# Shaping a nanobody against a DUF433 protein

An aspartate juts from a helix of the target, a DUF433 domain-containing protein from Chloroflexota, and the starting nanobody gathers its CDR2 loop around it. The structures and effects described here all come from computation, and none has been checked by experiment.

Target sequence: MLKQFKPSDLVVEVVNGEPYKYYPLGEHVVMAPGVCGGRPTFKYTRLEVEIVLVDLKAGYSIDDVIVDFQRSNLTKEAVQEAIDLAQEAFLTSSKSALPAAV

Starting nanobody: QVQLVETGGGLVQPGGSLRLSCAASGFTFSDYGMGWARQVPGKGLEWVSYIGSKGFTRYQDSVKGRFTISRDNAKSTVYLQMNSLKPEDTAVYYCATDLFSNLVYSEDVSWGQGTQVTVSS

This is the structural model for those sequences.
């Protein structure tokens, strides 16, 4: 299950003289209101996690995807975090899909 | 010095086709992802298509199946083939490097001057 954020979890940084506000899903993946509709993105970018996951689903390697997005500063650690978050969300959500045990 | 020059815009009827070109210089073209974004008057800038340095292509949902992005590394040029054009495709189209690296520090994205595409009867 992804975190349920509270308003107090919002992080505010100054980036290039402007406020950058986000809810951290991890070290590299954030949900920033006002950036891509708040959907998960890699920190400091407009690169949605979904775009990278779709690439991996298509069979591209992590290293190739990183090179393909070279100037986004995408790292192997960031991509691995995105994969781990998706796995965790699916596995946690699936536990509640079964009827309650007696 | 990075330079991007878009060409190929114009006036076309609905259902028509245009091919945009973006000639690039000042960097090792084959190492960079290239993309197209468009500015509709009175609306924000939206990405249209992106082709990475490895040749992986991505499209905004509204253009999938109608637009095709390609690159020719020998000519340092990226193309956008635009078919089945609709009035809502009317915009200034910009070529850019690294579309997705830009956040609040927009100086990291290199843009061309843009080319106007007008789809009208």
């Amino acid at each position: 299950m992804l975190k349920q954020f509270k308003p107090s979890d919002l992080v505010v940084e100054v980036v290039n003289g402007e406020p950058y506000k986000y809810y951290p899903l991890g070290e590299h993946v954030v949900m920033a209101p006002g950036v891509c509709g708040g959907r998960p993105t890699f920190k400091y970018t407009r690169l949605e996690v979904e775009i990278v996951l779709v690439d991996l689903k298509a069979g591209y390697s992590i290293d190739d995807v990183i090179v393909d997005f070279q100037r986004s500063n995408l790292t192997k650690e960031a991509v691995q975090e995105a994969i781990d978050l998706a796995q965790e969300a699916f596995l946690t959500s699936s536990k509640s899909a079964l009827p309650a045990a007696v | 010095q990075v330079q991007l020059v878009e060409t190929g815009g114009g006036l076309v009827q609905p259902g028509g086709s245009l091919r945009l070109s973006c000639a690039a210089s000042g960097f090792t073209f084959s190492d960079y992802g290239m993309g197209w974004a468009r500015q509709v008057p009175g609306k924000g800038l939206e990405w249209v298509s992106y082709i990475g340095s490895k040749g992986f292509t991505r499209y905004q949902d509204s253009v999938k199946g109608r637009f095709t992005i390609s690159r020719d590394n020998a000519k340092s040029t990226v193309y956008l083939q635009m078919n089945s054009l609709k009035p809502e495709d009317t915009a200034v189209y910009y070529c850019a490097t690294d579309l997705f690296s830009n956040l609040v520090y927009s100086e990291d994205v290199s843009w061309g001057q843009g080319t106007q595409v007008t789809v009208s009867s």

That aspartate is target D68. Numbering is sequential along each chain and follows no antibody scheme. Every mutation is in the binder, and each mutant is built from and compared with the reference, the best design so far.

## Around target F69 and D68

Binder F100, in CDR3, rests against target L47, I51 and F69 and makes a backbone hydrogen bond with target R46. What does F100L do?

It gives a far poorer predicted binder, with no reliable pose. Leucine is hydrophobic too, but probably cannot cover this patch as a flat ring does.

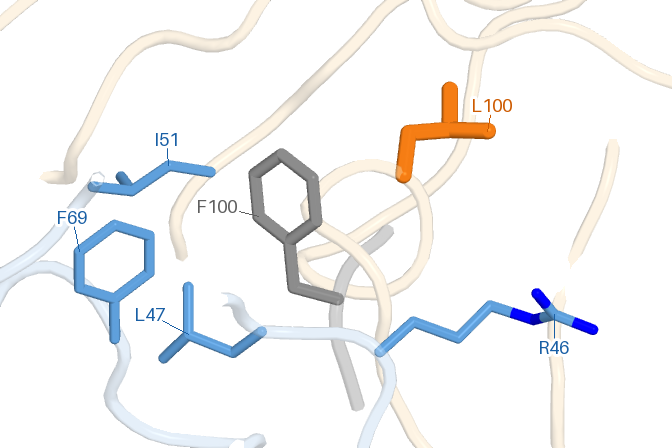
F100L on the reference pose, with the old side chain gray, the new one orange and target R46, L47, I51 and F69 blue. Only one of the repeated predictions is pictured each time, with dashes for its possible hydrogen bonds; the text counts only contacts that most of the models share.

What about G33N, at a CDR1 glycine that only grazes target D68?

The mutation is computed to be strongly unfavorable, and the binder's placement becomes uncertain. There may be no room here for asparagine.

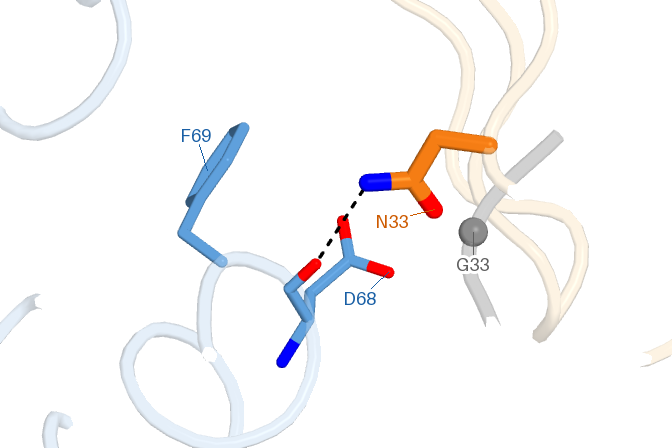
G33N near target D68 and F69.

Binder F56, in CDR2, lies against target Y60, D64 and D68. How does F56W fare?

It comes out behind in the prediction. No dependable pose emerges, but the larger ring plausibly fits this surface less well.

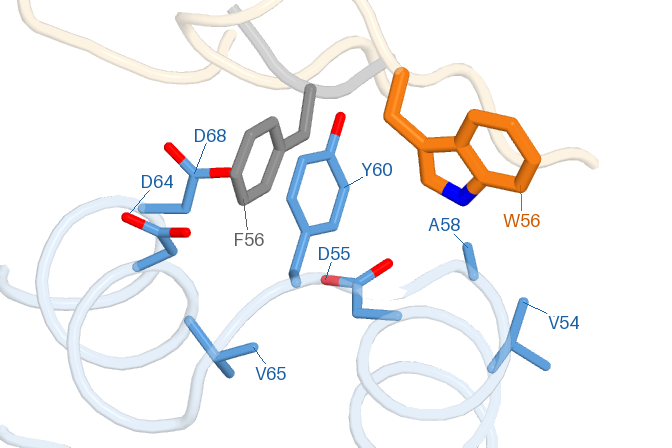
F56W among target residues including Y60, D64 and D68.

What happens when F100M replaces the ring on target L47, I51 and F69 with a flexible chain?

Affinity is expected to fall sharply, and the binding mode is unresolved. Taken with leucine, this suggests that shape matters here as well as hydrophobicity.

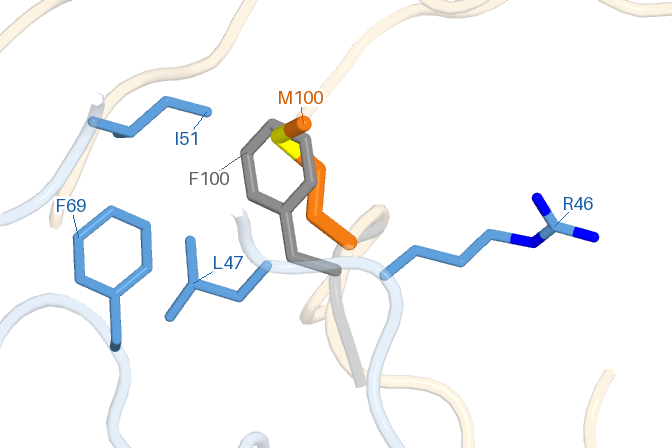
F100M on the reference pose, with target R46, L47, I51 and F69.

## The CDR3 flank and the acidic face

Binder S106, in CDR3, has no lasting contact with the target. What comes of S106G?

The mutant is a better predicted binder and becomes the reference. Glycine makes no steady contact either, but backbone hydrogen bonds shift: binder S53 and G55 gain them to target D68, and binder L103 to target Y44, while binder F100 loses its bond with target R46. Glycine's flexibility may let the loops settle differently.

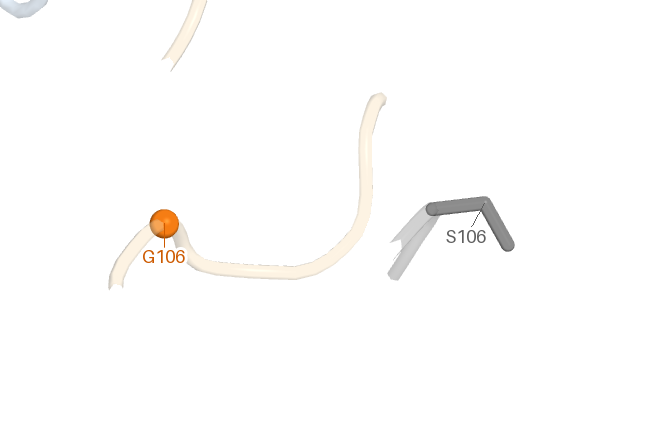
S106G, with the old binder laid onto the new pose and no target residue close enough to draw.

Binder R58 forms salt bridges with target D55 and D68 and leans on target F69. How does R58H compare?

It is predicted to destabilize the complex. Histidine touches target I51, D55 and F69 and hydrogen-bonds to that aspartate, but both salt bridges are gone. A short, mostly neutral side chain probably serves two carboxylates less well.

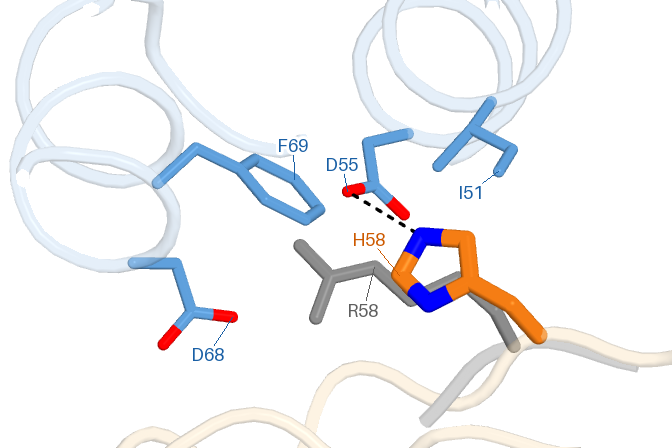
R58H with target I51, D55, D68 and F69.

What if F56A trims the ring that meets target Y60, D64 and D68 to a methyl group?

The prediction puts this mutant far behind, without a trustworthy pose. Alanine presumably leaves bare the surface that phenylalanine covers.

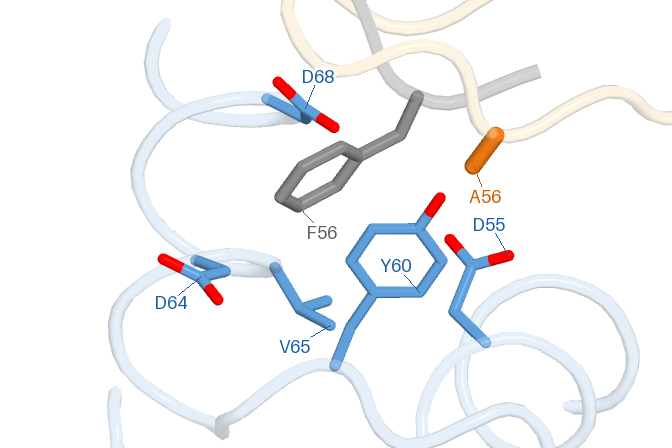
F56A with target D55, Y60, D64, V65 and D68.

In the reference, binder V104 sits against target V15 and Y44. Does the extra carbon of V104I matter?

Yes, it is expected to reduce affinity greatly. Isoleucine keeps only target Y44, and binder D98 loses its packing against target R71. The added bulk may displace CDR3, though these modest changes hardly explain so large an effect.

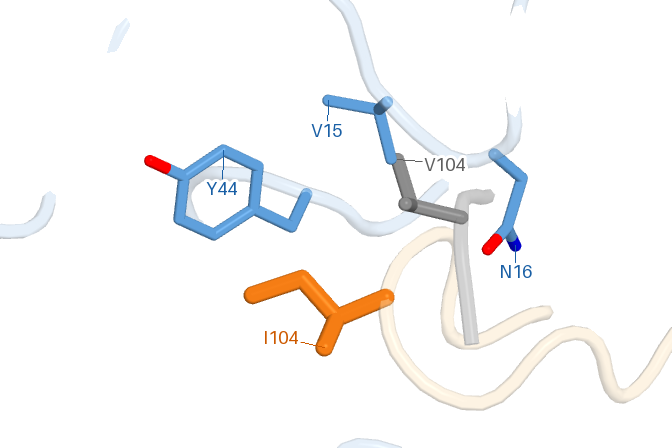
V104I with target V15, N16 and Y44.

Binder G52 just brushes target D68. What does G52R do so near this negative charge?

It is predicted to destabilize the complex severely, and no clear binding mode remains. Crowding probably outweighs any attraction between the charges.

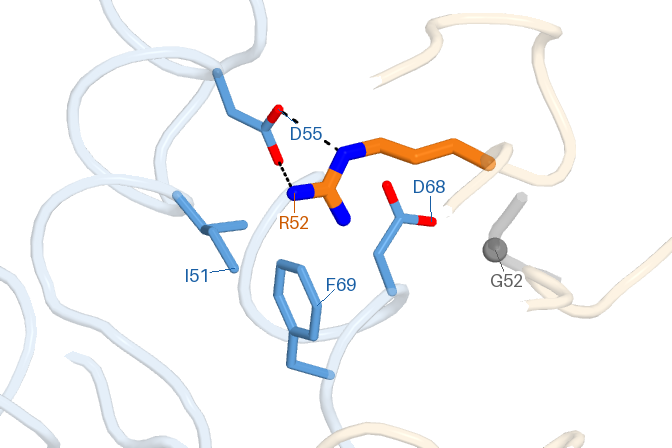
G52R with target I51, D55, D68 and F69.

## Along target D64 to S72

Binder K54 lies across target D64, V67 and D68, with a salt bridge to the first and a backbone hydrogen bond to the last. How does K54L fare?

It comes out ahead in the prediction, making K54L/S106G the reference. Leucine gives up the salt bridge but keeps the packing and the backbone bond. Elsewhere, binder N102 gains hydrogen bonds to the backbone of target R71 and S72, and binder D31 loses one to target Q70. Lysine's carbon chain seems to matter more than its charge, perhaps because surface salt bridges compete with water.

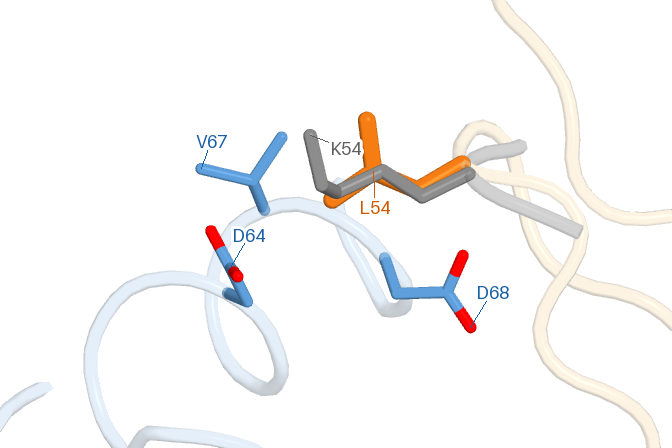
K54L with target D64, V67 and D68.

With leucine next door, binder F56 still covers target Y60, D64 and D68, and its backbone bonds to the last. What does F56A do in this setting?

Again it yields a much poorer predicted binder that cannot be reliably placed. The neighboring leucine apparently cannot stand in for the ring.

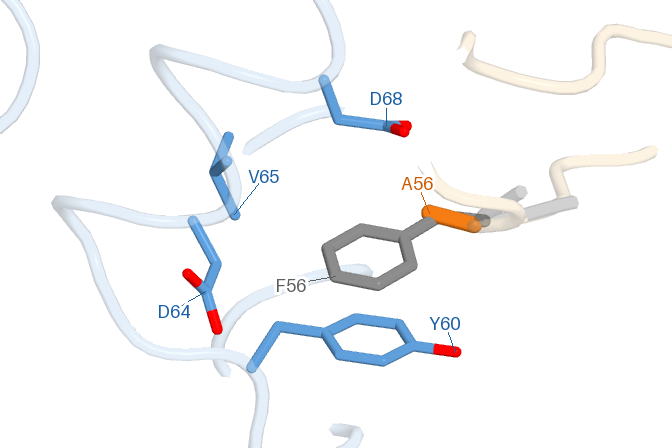
F56A on the reference pose, with target Y60, D64, V65 and D68.

Binder S101 now only skims target Y44, T45, R71 and S72. What follows from S101A?

Predicted binding is essentially unchanged, so the reference keeps serine. Alanine makes the same glancing contacts, which suggests that the hydroxyl adds little.

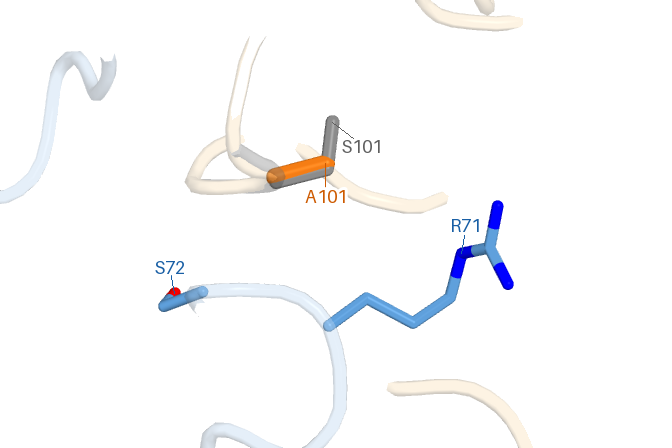
S101A beside target R71 and S72.

And Y50V, where the binder's tyrosine presses on target F69?

This mutation is computed to be unfavorable. Valine has no steady target contact, probably being too short. Binder F100 also loses a backbone hydrogen bond to target S72, although binder D31 regains its bond to target Q70.

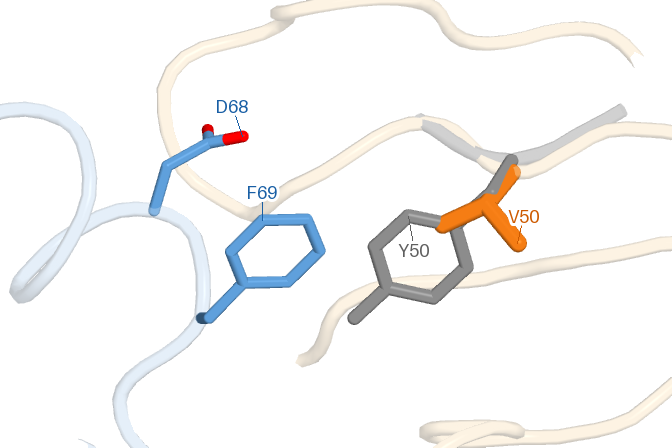
Y50V near target D68 and F69.

Binder S53 hydrogen-bonds to the backbone of target V67 and, through its own backbone, to target D68. What is the effect of S53I?

It is expected to enhance affinity, and S53I/K54L/S106G becomes the reference. Isoleucine nestles against target V67 and Q70 and retains a backbone bond to target D68, while binder D31 gains one to target R71. The added nonpolar contact likely more than repays the lost hydrogen bonding.

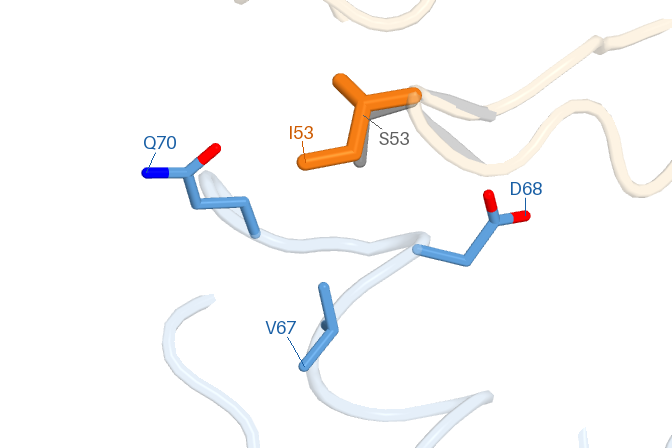
S53I with target V67, D68 and Q70.

## Between target D55 and D68

What if F56N puts a polar amide in place of the ring on target Y60, D64 and D68?

The mutant falls far behind in the prediction. Asparagine hydrogen-bonds to target D55 and D68 and still touches target Y60, but binder I53 loses its packing on target V67 and Q70, and binder L54 on target V67. As tryptophan and alanine also suggest, phenylalanine seems to have the size and shape that seat this loop.

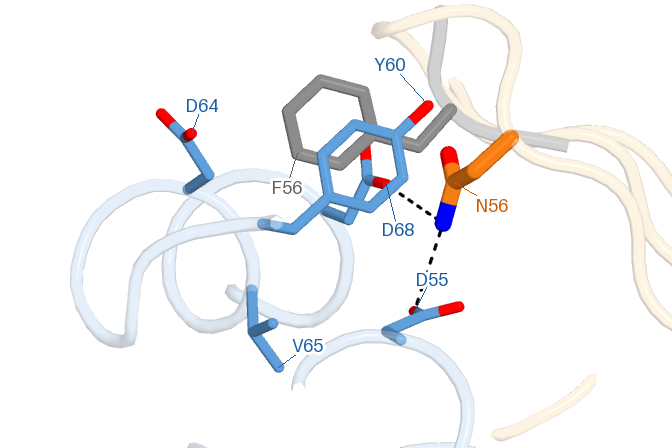
F56N with target D55, Y60, D64, V65 and D68.

Binder R58 now touches target I51 and F69 while bridging target D55 and D68. How does R58Y compare?

It is a far poorer predicted binder. Tyrosine keeps the packing and hydrogen-bonds to both aspartates. CDR3 gains contacts with target T45 and R46, but binder L54 and G55 each lose a contact with target D68. As with histidine, neutral hydrogen bonds appear to be no substitute for arginine's charge.

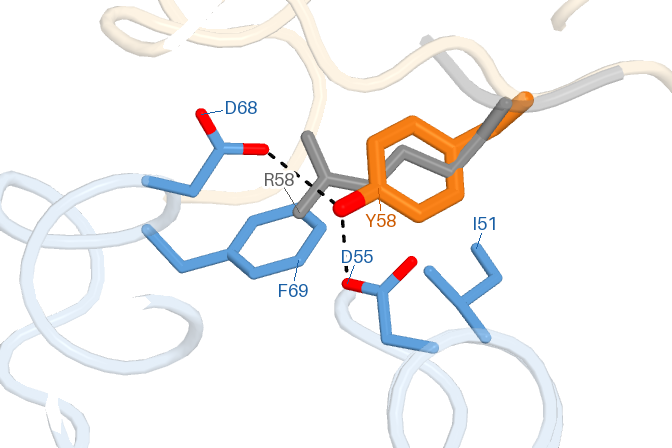
R58Y with target I51, D55, D68 and F69.

What does G52K do at the glycine that lightly touches target D68?

It is computed to be highly unfavorable, leaving the pose in doubt. Like arginine, lysine is probably too large for the space.

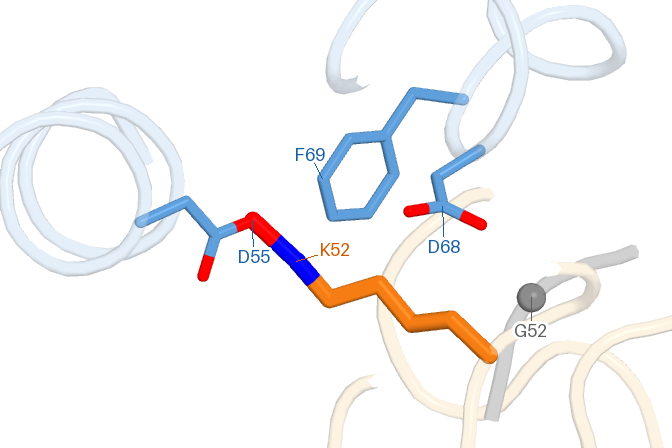
G52K with target D55, D68 and F69.

## The whole interface

The best design overall is S53I/K54L/S106G, a far better predicted binder than the start, with a confidently modelled interface.

Its sequence: QVQLVETGGGLVQPGGSLRLSCAASGFTFSDYGMGWARQVPGKGLEWVSYIGILGFTRYQDSVKGRFTISRDNAKSTVYLQMNSLKPEDTAVYYCATDLFSNLVYGEDVSWGQGTQVTVSS

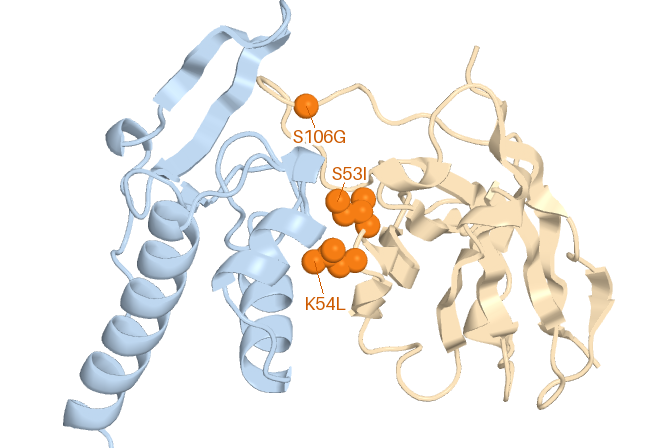
The final complex, with the target pale blue, the binder pale orange and the side chains that differ from the start as orange spheres.

What does this target want from a binder? The predictions favor a CDR2 that holds target D68 with backbone hydrogen bonds, plus binder R58 pairing with target D55 and D68. Around this polar center they favor aromatic rings: binder F56 against target Y60, binder Y50 against target F69, and binder F100 on target L47, I51 and F69. Despite the acidic surface, they prefer nonpolar isoleucine and leucine at binder positions 53 and 54, over target V67. In CDR3 they favor glycine at 106 and valine at 104, and accept serine or alanine at 101.

They disfavor adding bulk at binder G33 or G52, even when the charge looks complementary. They also weigh against shrinking the aromatic residues, enlarging binder F56, and trading that ring or the charge of binder R58 for neutral hydrogen bonds.